An aspartate on one helix of the target, an Smr domain-containing protein from Chloroflexota, sat among three aromatic rings of the starting nanobody and took a hydrogen bond from its CDR2. The site extended across another helix, a loop and a strand. All structures and binding changes here came from a computer model judging predicted interfaces, and none was measured.

Target: MYDNGRGQADELRLRHLTVDEALPLLDRFLHDAYVDGLTHARIIHGKGTGTLRETVRRELKKHPLVKSFRPGQNREGGEGVTVVEFTES

Starting nanobody: EVQLVESGGGLVQPGGSLRLSCAASGFDISSTYMYWVRQAPGKGLEWVATISPFFGQPYYVDSVKGRFTISRDNAKKSLYLQMNSLRAEDTAVYYCARAAAEEPPSPYTNDNKQYRGQGTLVTVSS

Here is the predicted structure of the unmutated complex.
Amino acid sequence: MYDNGRGQADELRLRHLTVDEALPLLDRFLHDAYVDGLTHARIIHGKGTGTLRETVRRELKKHPLVKSFRPGQNREGGEGVTVVEFTES
Amino acid sequence: EVQLVESGGGLVQPGGSLRLSCAASGFDISSTYMYWVRQAPGKGLEWVATISPFFGQPYYVDSVKGRFTISRDNAKKSLYLQMNSLRAEDTAVYYCARAAAEEPPSPYTNDNKQYRGQGTLVTVSS
Repeated sequence: MYDNGRGQADELRLRHLTVDEALPLLDRFLHDAYVDGLTHARIIHGKGTGTLRETVRRELKKHPLVKSFRPGQNREGGEGVTVVEFTES
Repeated sequence: EVQLVESGGGLVQPGGSLRLSCAASGFDISSTYMYWVRQAPGKGLEWVATISPFFGQPYYVDSVKGRFTISRDNAKKSLYLQMNSLRAEDTAVYYCARAAAEEPPSPYTNDNKQYRGQGTLVTVSS
């Protein structure tokens, strides 16, 4: 059972986590969000050195439920956020 | 070079069980997402279950939770789907799949070139 510190089901906060901590949480979150019927979700990884951001995006390229993703727009949190679109199948 | 071969489908009555197998070659099944999708007559592909590279964590679509179990045997390079308490609505061609292994040209697009086998037919009928 995950707890990402968020107030919304469509958002996952990964700031301050190591890669080894973040990737299993991301995987669980993506599956849970898809099962819940969401079409989009937001991953908050921060800017920092870019290590977590790059790692998250590399994982998103490989995830079976992800159709596409993009950086957040200004109102979505900018470069510290990645917005995910889920596949329909 | 990547090959996935499904087997174990057949005709079964409602309430019955089947175990699907998927023989994998050309890659390390423990280091990637392995999953099952199915296609019922006249419908699109539906994701059924995933086994994650992270601790082998399984995930299921709600309609099969408690009835289906995904598993893998890394030594035999095989993925399995144990299907219990089958219902007519489980009738479909079932495909073993893996997530794309190669980097796509676009940094922001999931290159979902799924490697799927030819599928195995499961028919649940009285």

Residues are numbered sequentially along each chain, not by an antibody scheme. Every swap was made in the binder, on the reference, meaning the best design up to that step.

## Step 1: S52G, F55V, Y108L

Ser52 hydrogen-bonded to target Asp27, Phe55 rested on target Pro24, and Tyr108 lay along target Phe69, Arg70 and Pro71, with a backbone bond to Phe69. Shrinking all three was predicted to be very harmful. No reliable pose emerged, perhaps because both ends of the interface lost support.

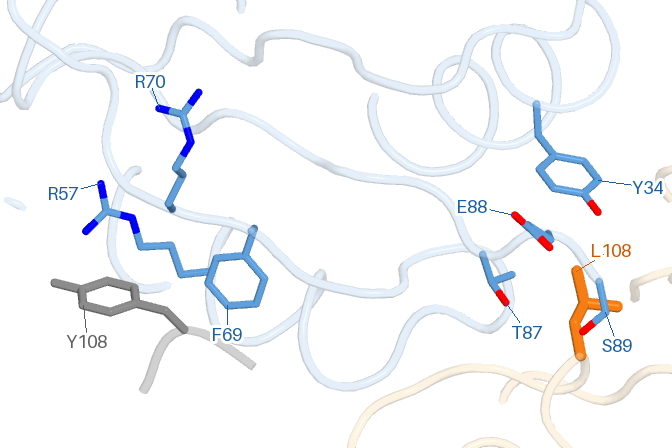
Y108L overlaid on the reference pose near target Phe69 and Arg70, with the old side chain gray, the new one orange and target residues blue. In every panel, a dashed line is a polar contact in that particular model; a bond that most other predictions lack is treated as absent in the text.

## Step 2: Y35A, F54R, P107R

Tyr35 touched target Pro64, Phe54 covered target Leu23, Pro24, Asp27 and Glu59, and Pro107 grazed target Lys61 and Phe69. These swaps were predicted to be harmful. The binder's placement became uncertain, plausibly through the loss of two packing rings.

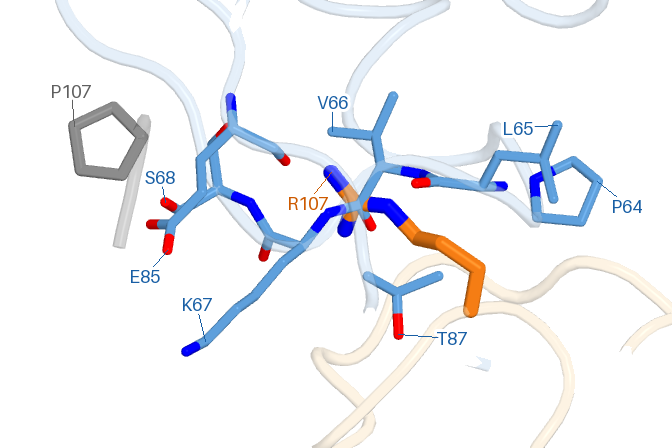
P107R on the reference pose, near target Val66, Lys67 and Ser68.

## Step 3: F54I, P58K, E103D

Phe54 lay against target Leu23 and Pro24, Pro58 had no lasting contact, and Glu103 formed a salt bridge with target Lys61. The set was predicted to be harmful and gave no trustworthy pose. Isoleucine may cover the helix less well than a flat ring, and aspartate has a shorter reach than glutamate.

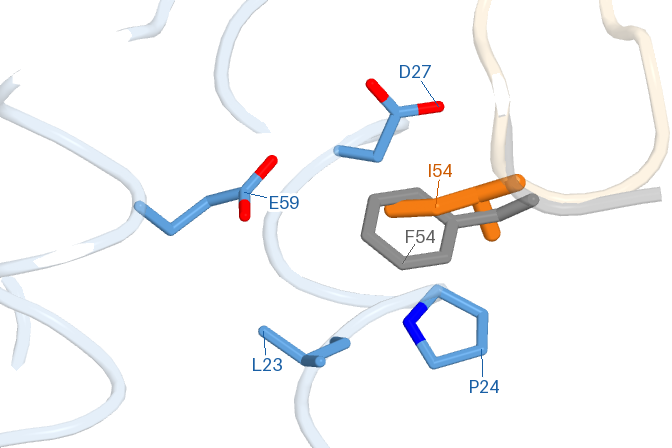
F54I beside target Leu23, Pro24, Asp27 and Glu59.

## Step 4: F54L, N110W

Phe54, on that same patch, was swapped along with Asn110, which hydrogen-bonded to the backbone of target Leu60, Lys61 and His63. The predicted effect was very harmful, and the complex was poorly defined. Tryptophan probably could not mimic a small amide tucked against backbone.

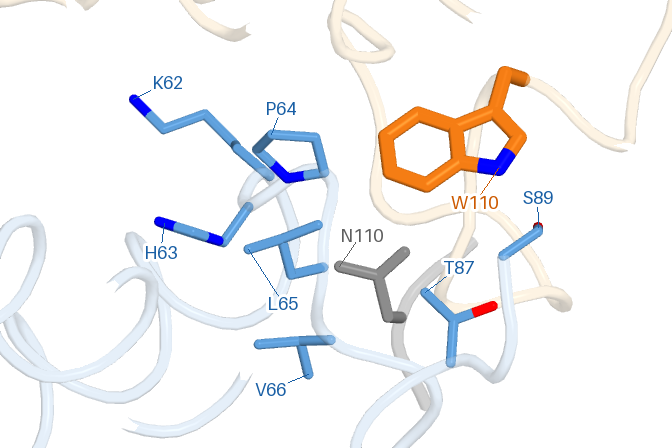
N110W on the reference pose, near target Lys62, His63 and Val66.

## Step 5: Y59T, E103R

Tyr59 spanned target Asp27, Arg28 and His31, while Glu103 paired with target Lys61. Replacing both was predicted to be very harmful. The new contacts could not be established, but threonine likely covered less helix, and arginine may have repelled the lysine.

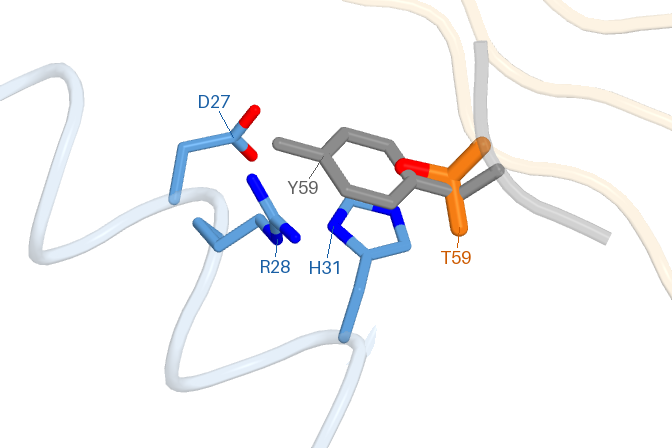
Y59T with target Asp27, Arg28 and His31.

## Step 6: Y33W, P53S, Y108T

Tyr33 sat among target Asp27, Glu59, His63 and Pro64, hydrogen-bonding to Glu59. Pro53 had no regular partner, and Tyr108 lined the target strand. The swaps were predicted to be strongly harmful, leaving the pose unresolved. Tryptophan may have crowded its niche while threonine uncovered the strand.

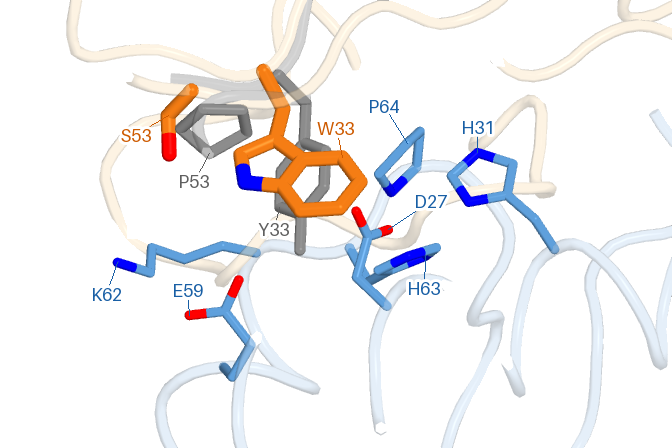
Y33W and P53S on the reference pose, near target Asp27, Glu59 and His63.

## Step 7: Y33F, F54Y, A99V

Tyr33 gave a hydrogen bond to target Glu59, Phe54 packed beside that glutamate, and Ala99 brushed target Lys62. This combination was predicted to be helpful and became the reference.

Both rings kept their packing partners, but the bond to target Glu59 now came from Tyr54. Val99 leaned on target Lys62 and His63, and binder Asn112 gained a bond to the backbone of target Val66. Binder Phe55 lost its packing, and binder Tyr108 and Asn110 lost their bonds to the backbone of target Phe69 and His63, respectively. The relocated hydroxyl, the extra bulk of valine, or both may have outweighed those losses.

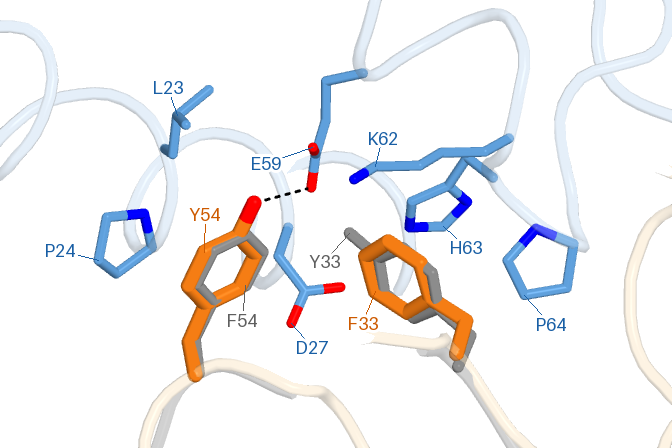
Y33F and F54Y among target Leu23, Asp27, Glu59 and His63.

## Step 8: Y59R, N110H

In the new reference, Tyr59 hydrogen-bonded to target Asp27 as well as covering its helix, and Asn110 only skimmed target Lys61 and the strand. The pair was predicted to be very harmful.

Arg59 formed a salt bridge with target Asp27 but came close to the like charge of target Arg28. His110 made a backbone bond with target Phe69, and binder Ala101 reached target Lys61. However, binder Thr50 and Ser52 lost their hydrogen bonds, and binder Trp47 left target Val35. Repulsion and disturbed neighbours probably cost more than the new contacts returned.

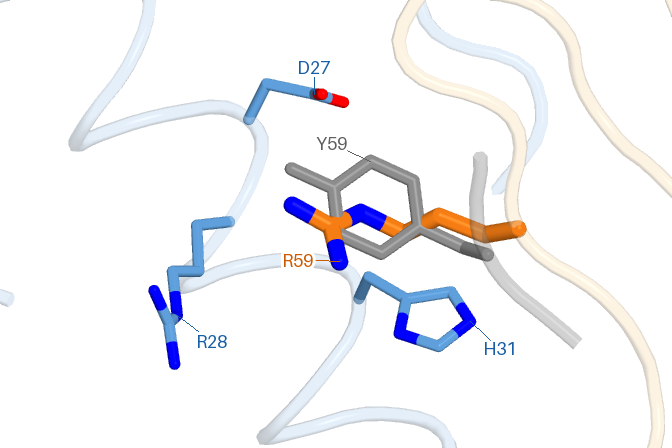
Y59R beside target Asp27, Arg28 and His31.

## Step 9: Y35D, S52G, Y108W

Tyr35 and Tyr108 rested on target Pro64 and Pro71, respectively, and Ser52 bonded to target Asp27. These changes were predicted to be very harmful. No dependable complex resulted, and burying a carboxylate against proline was one possible cause.

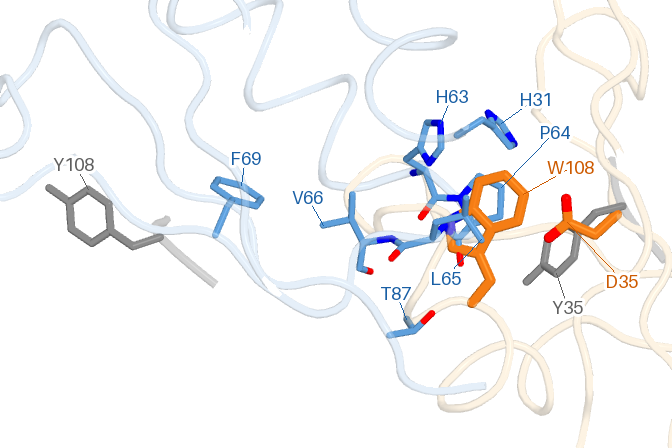
Y108W and Y35D on the reference pose, near target Pro64 and Phe69.

## Step 10: P104D, D111E

Pro104 made no persistent contact, and Asp111 only just reached target Lys67. Swapping them was predicted to be helpful, and this design became the reference.

Asp104 packed against target Lys61 and formed a backbone hydrogen bond with it, while Glu111 remained marginal. Removing proline frees a backbone NH and loosens a loop, which may have let CDR3 settle against the lysine, though neither swap was tried alone.

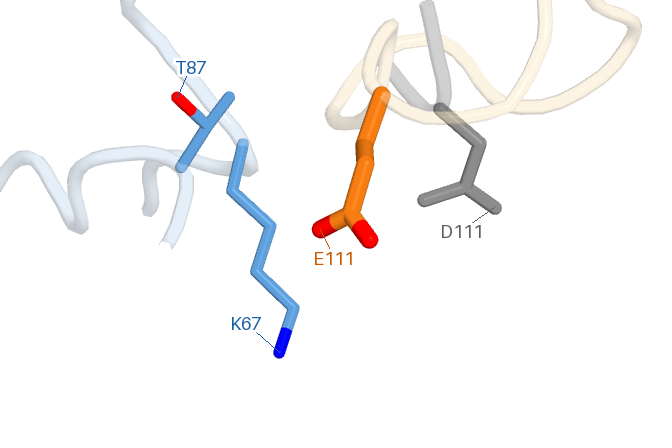
D111E near target Lys67 and Thr87, with the old binder overlaid on the new pose.

## Step 11: Y35W, N110Q

Tyr35 met target Pro64, and Asn110 lightly touched target Lys67. Enlarging both was predicted to be very harmful, and the binder could not be placed reliably. Such modest contacts did not explain so large a loss, although space may have been tight.

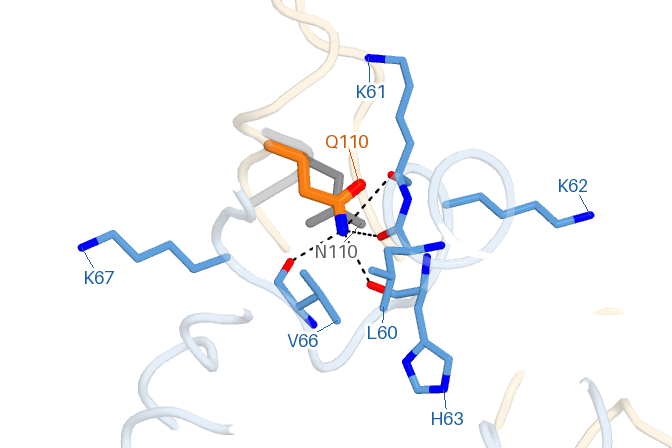
N110Q near target Lys61, His63 and Lys67.

## Step 12: S52D, Y59D, Y108L

Ser52 and Tyr59 both hydrogen-bonded to target Asp27, and Tyr108 covered target Phe69 through Pro71. A very harmful effect was predicted, with no clear pose. Two donors had become carboxylates, which would likely repel the target aspartate.

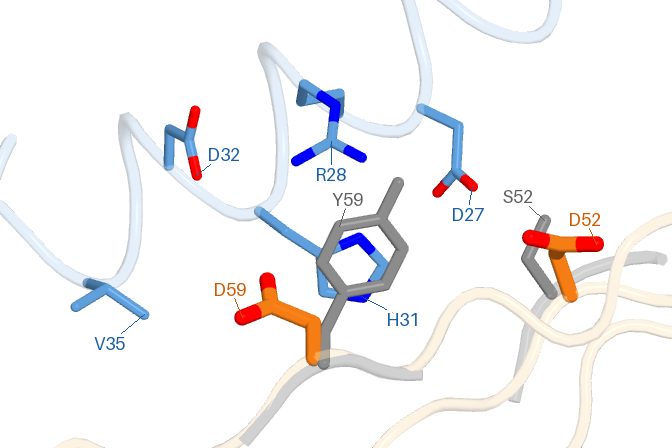
Y59D and S52D on the reference pose, near target Asp27, Arg28 and His31.

## Step 13: F33L, Y59V, S106K

Phe33 filled the niche by target His63 and Pro64, Tyr59 lay over target Asp27 and His31, and Ser106 had a backbone hydrogen bond with target Lys61. Together the swaps were predicted to be strongly harmful. The geometry was uncertain, but aliphatic side chains probably replaced the rings poorly.

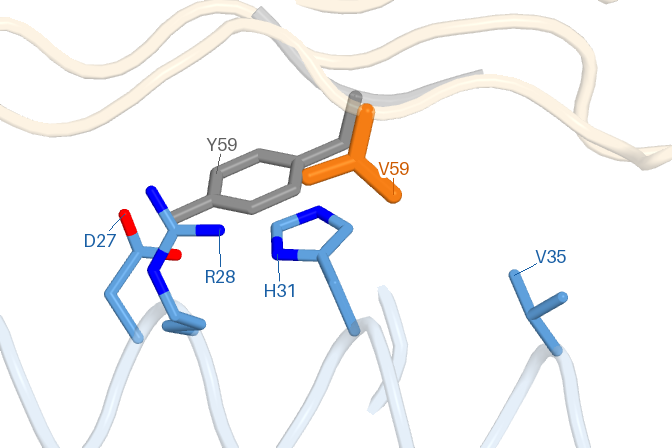
Y59V on the reference pose, near target Asp27, Arg28 and His31.

## Step 14: Y54N, Y108F

Tyr54 covered target Leu23 and Pro24 and bonded to target Glu59, while Tyr108 lined the strand. This pair was predicted to be very harmful and yielded no convincing pose. Losing the ring at 54 seemed the bigger change, but the Tyr108 hydroxyl could also have mattered.

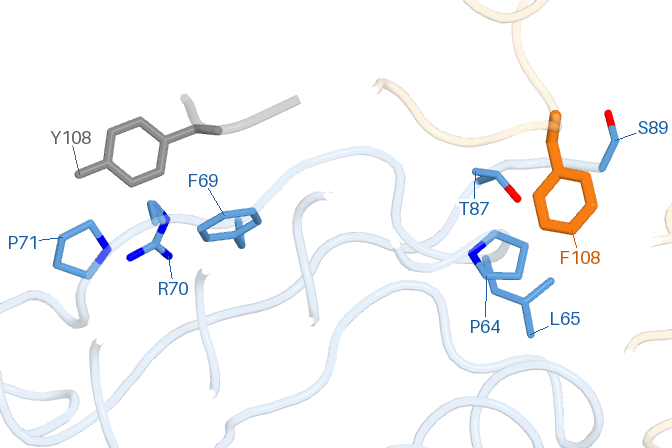
Y108F on the reference pose, near target Phe69, Arg70 and Pro71.

## Step 15: T50H, Y59N

Thr50 hydrogen-bonded to target His31, and Tyr59 touched that histidine while bonding to target Asp27. The result was predicted to be very harmful, with the pose in doubt. His50 may have been too bulky and Asn59 too short.

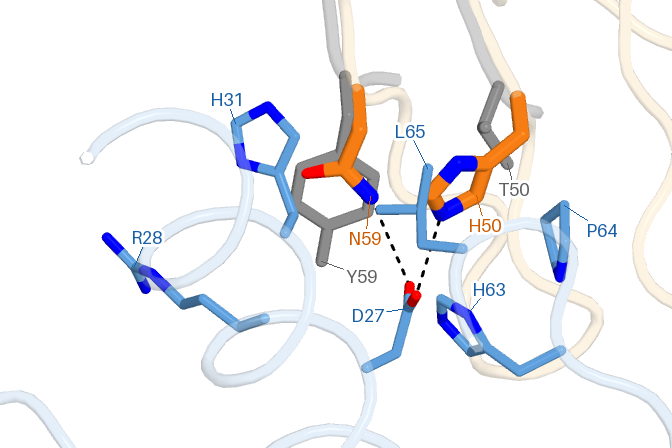
Y59N and T50H with target Asp27, Arg28 and His31.

## Step 16: Q57S, Y108T, N110I

Gln57 and Asn110 grazed target Arg28 and Lys67, respectively, and Tyr108 lay on target Phe69, Arg70 and Pro71. Changing the three was predicted to be very harmful. No firm pose was found, possibly because threonine could not cover the strand.

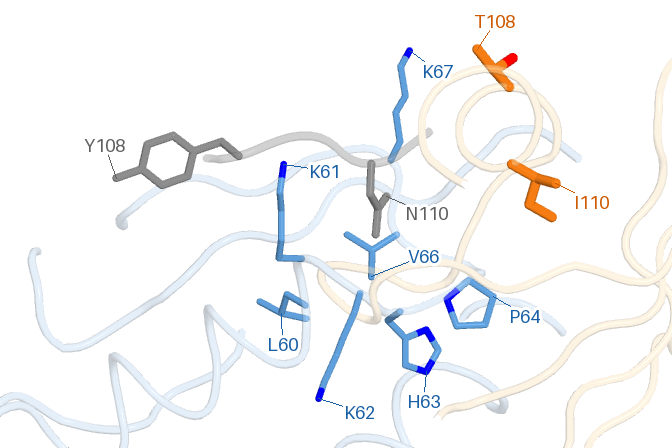
Y108T and N110I on the reference pose, near target Lys61, Val66 and Lys67.

## The resulting design

The best design overall was the reference from step 10, carrying Y33F, F54Y, A99V, P104D and D111E. Its predicted binding was far better than that of the start, with moderate confidence in the modelled interface.

Final nanobody: EVQLVESGGGLVQPGGSLRLSCAASGFDISSTFMYWVRQAPGKGLEWVATISPYFGQPYYVDSVKGRFTISRDNAKKSLYLQMNSLRAEDTAVYYCARVAAEEDPSPYTNENKQYRGQGTLVTVSS

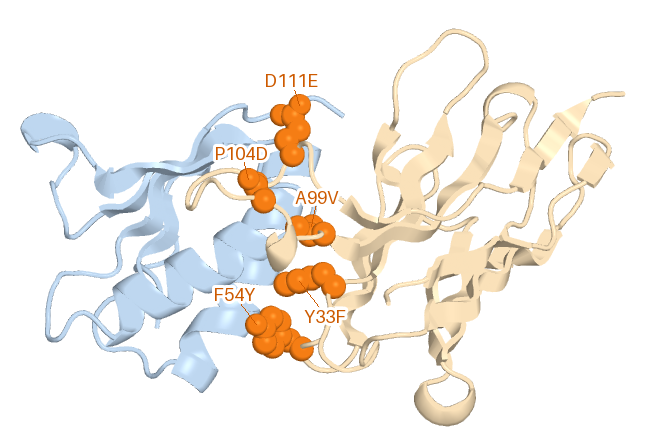
The whole final complex, with the target pale blue, the binder pale orange and side chains that differ from the start as orange spheres.

## What the target wants

The predictions favored aromatic cover with well-placed hydroxyls. That meant binder Phe33 against target His63 and Pro64, binder Tyr54 over target Leu23 and Pro24 with a bond to target Glu59, and binder Ser52 and Tyr59 as neutral donors to target Asp27. Binder Thr50 and framework Trp47 met target His31, binder Tyr35 met target Pro64, and binder Tyr108 covered the strand. Near target Lys61 and Lys62, the favored CDR3 offered small nonpolar side chains at 99 and 101 and backbone hydrogen bonds at Asp104 and Ser106.

The predictions disfavored designs that removed rings at binder 33, 35, 54, 59 or 108, put tryptophan at 33, 35, 108 or 110, or placed charges beside target Asp27 and Arg28. Every design that replaced binder Tyr59, Tyr108 or Asn110 fared far worse. Because swaps always came in groups, these preferences for single positions remain inferences.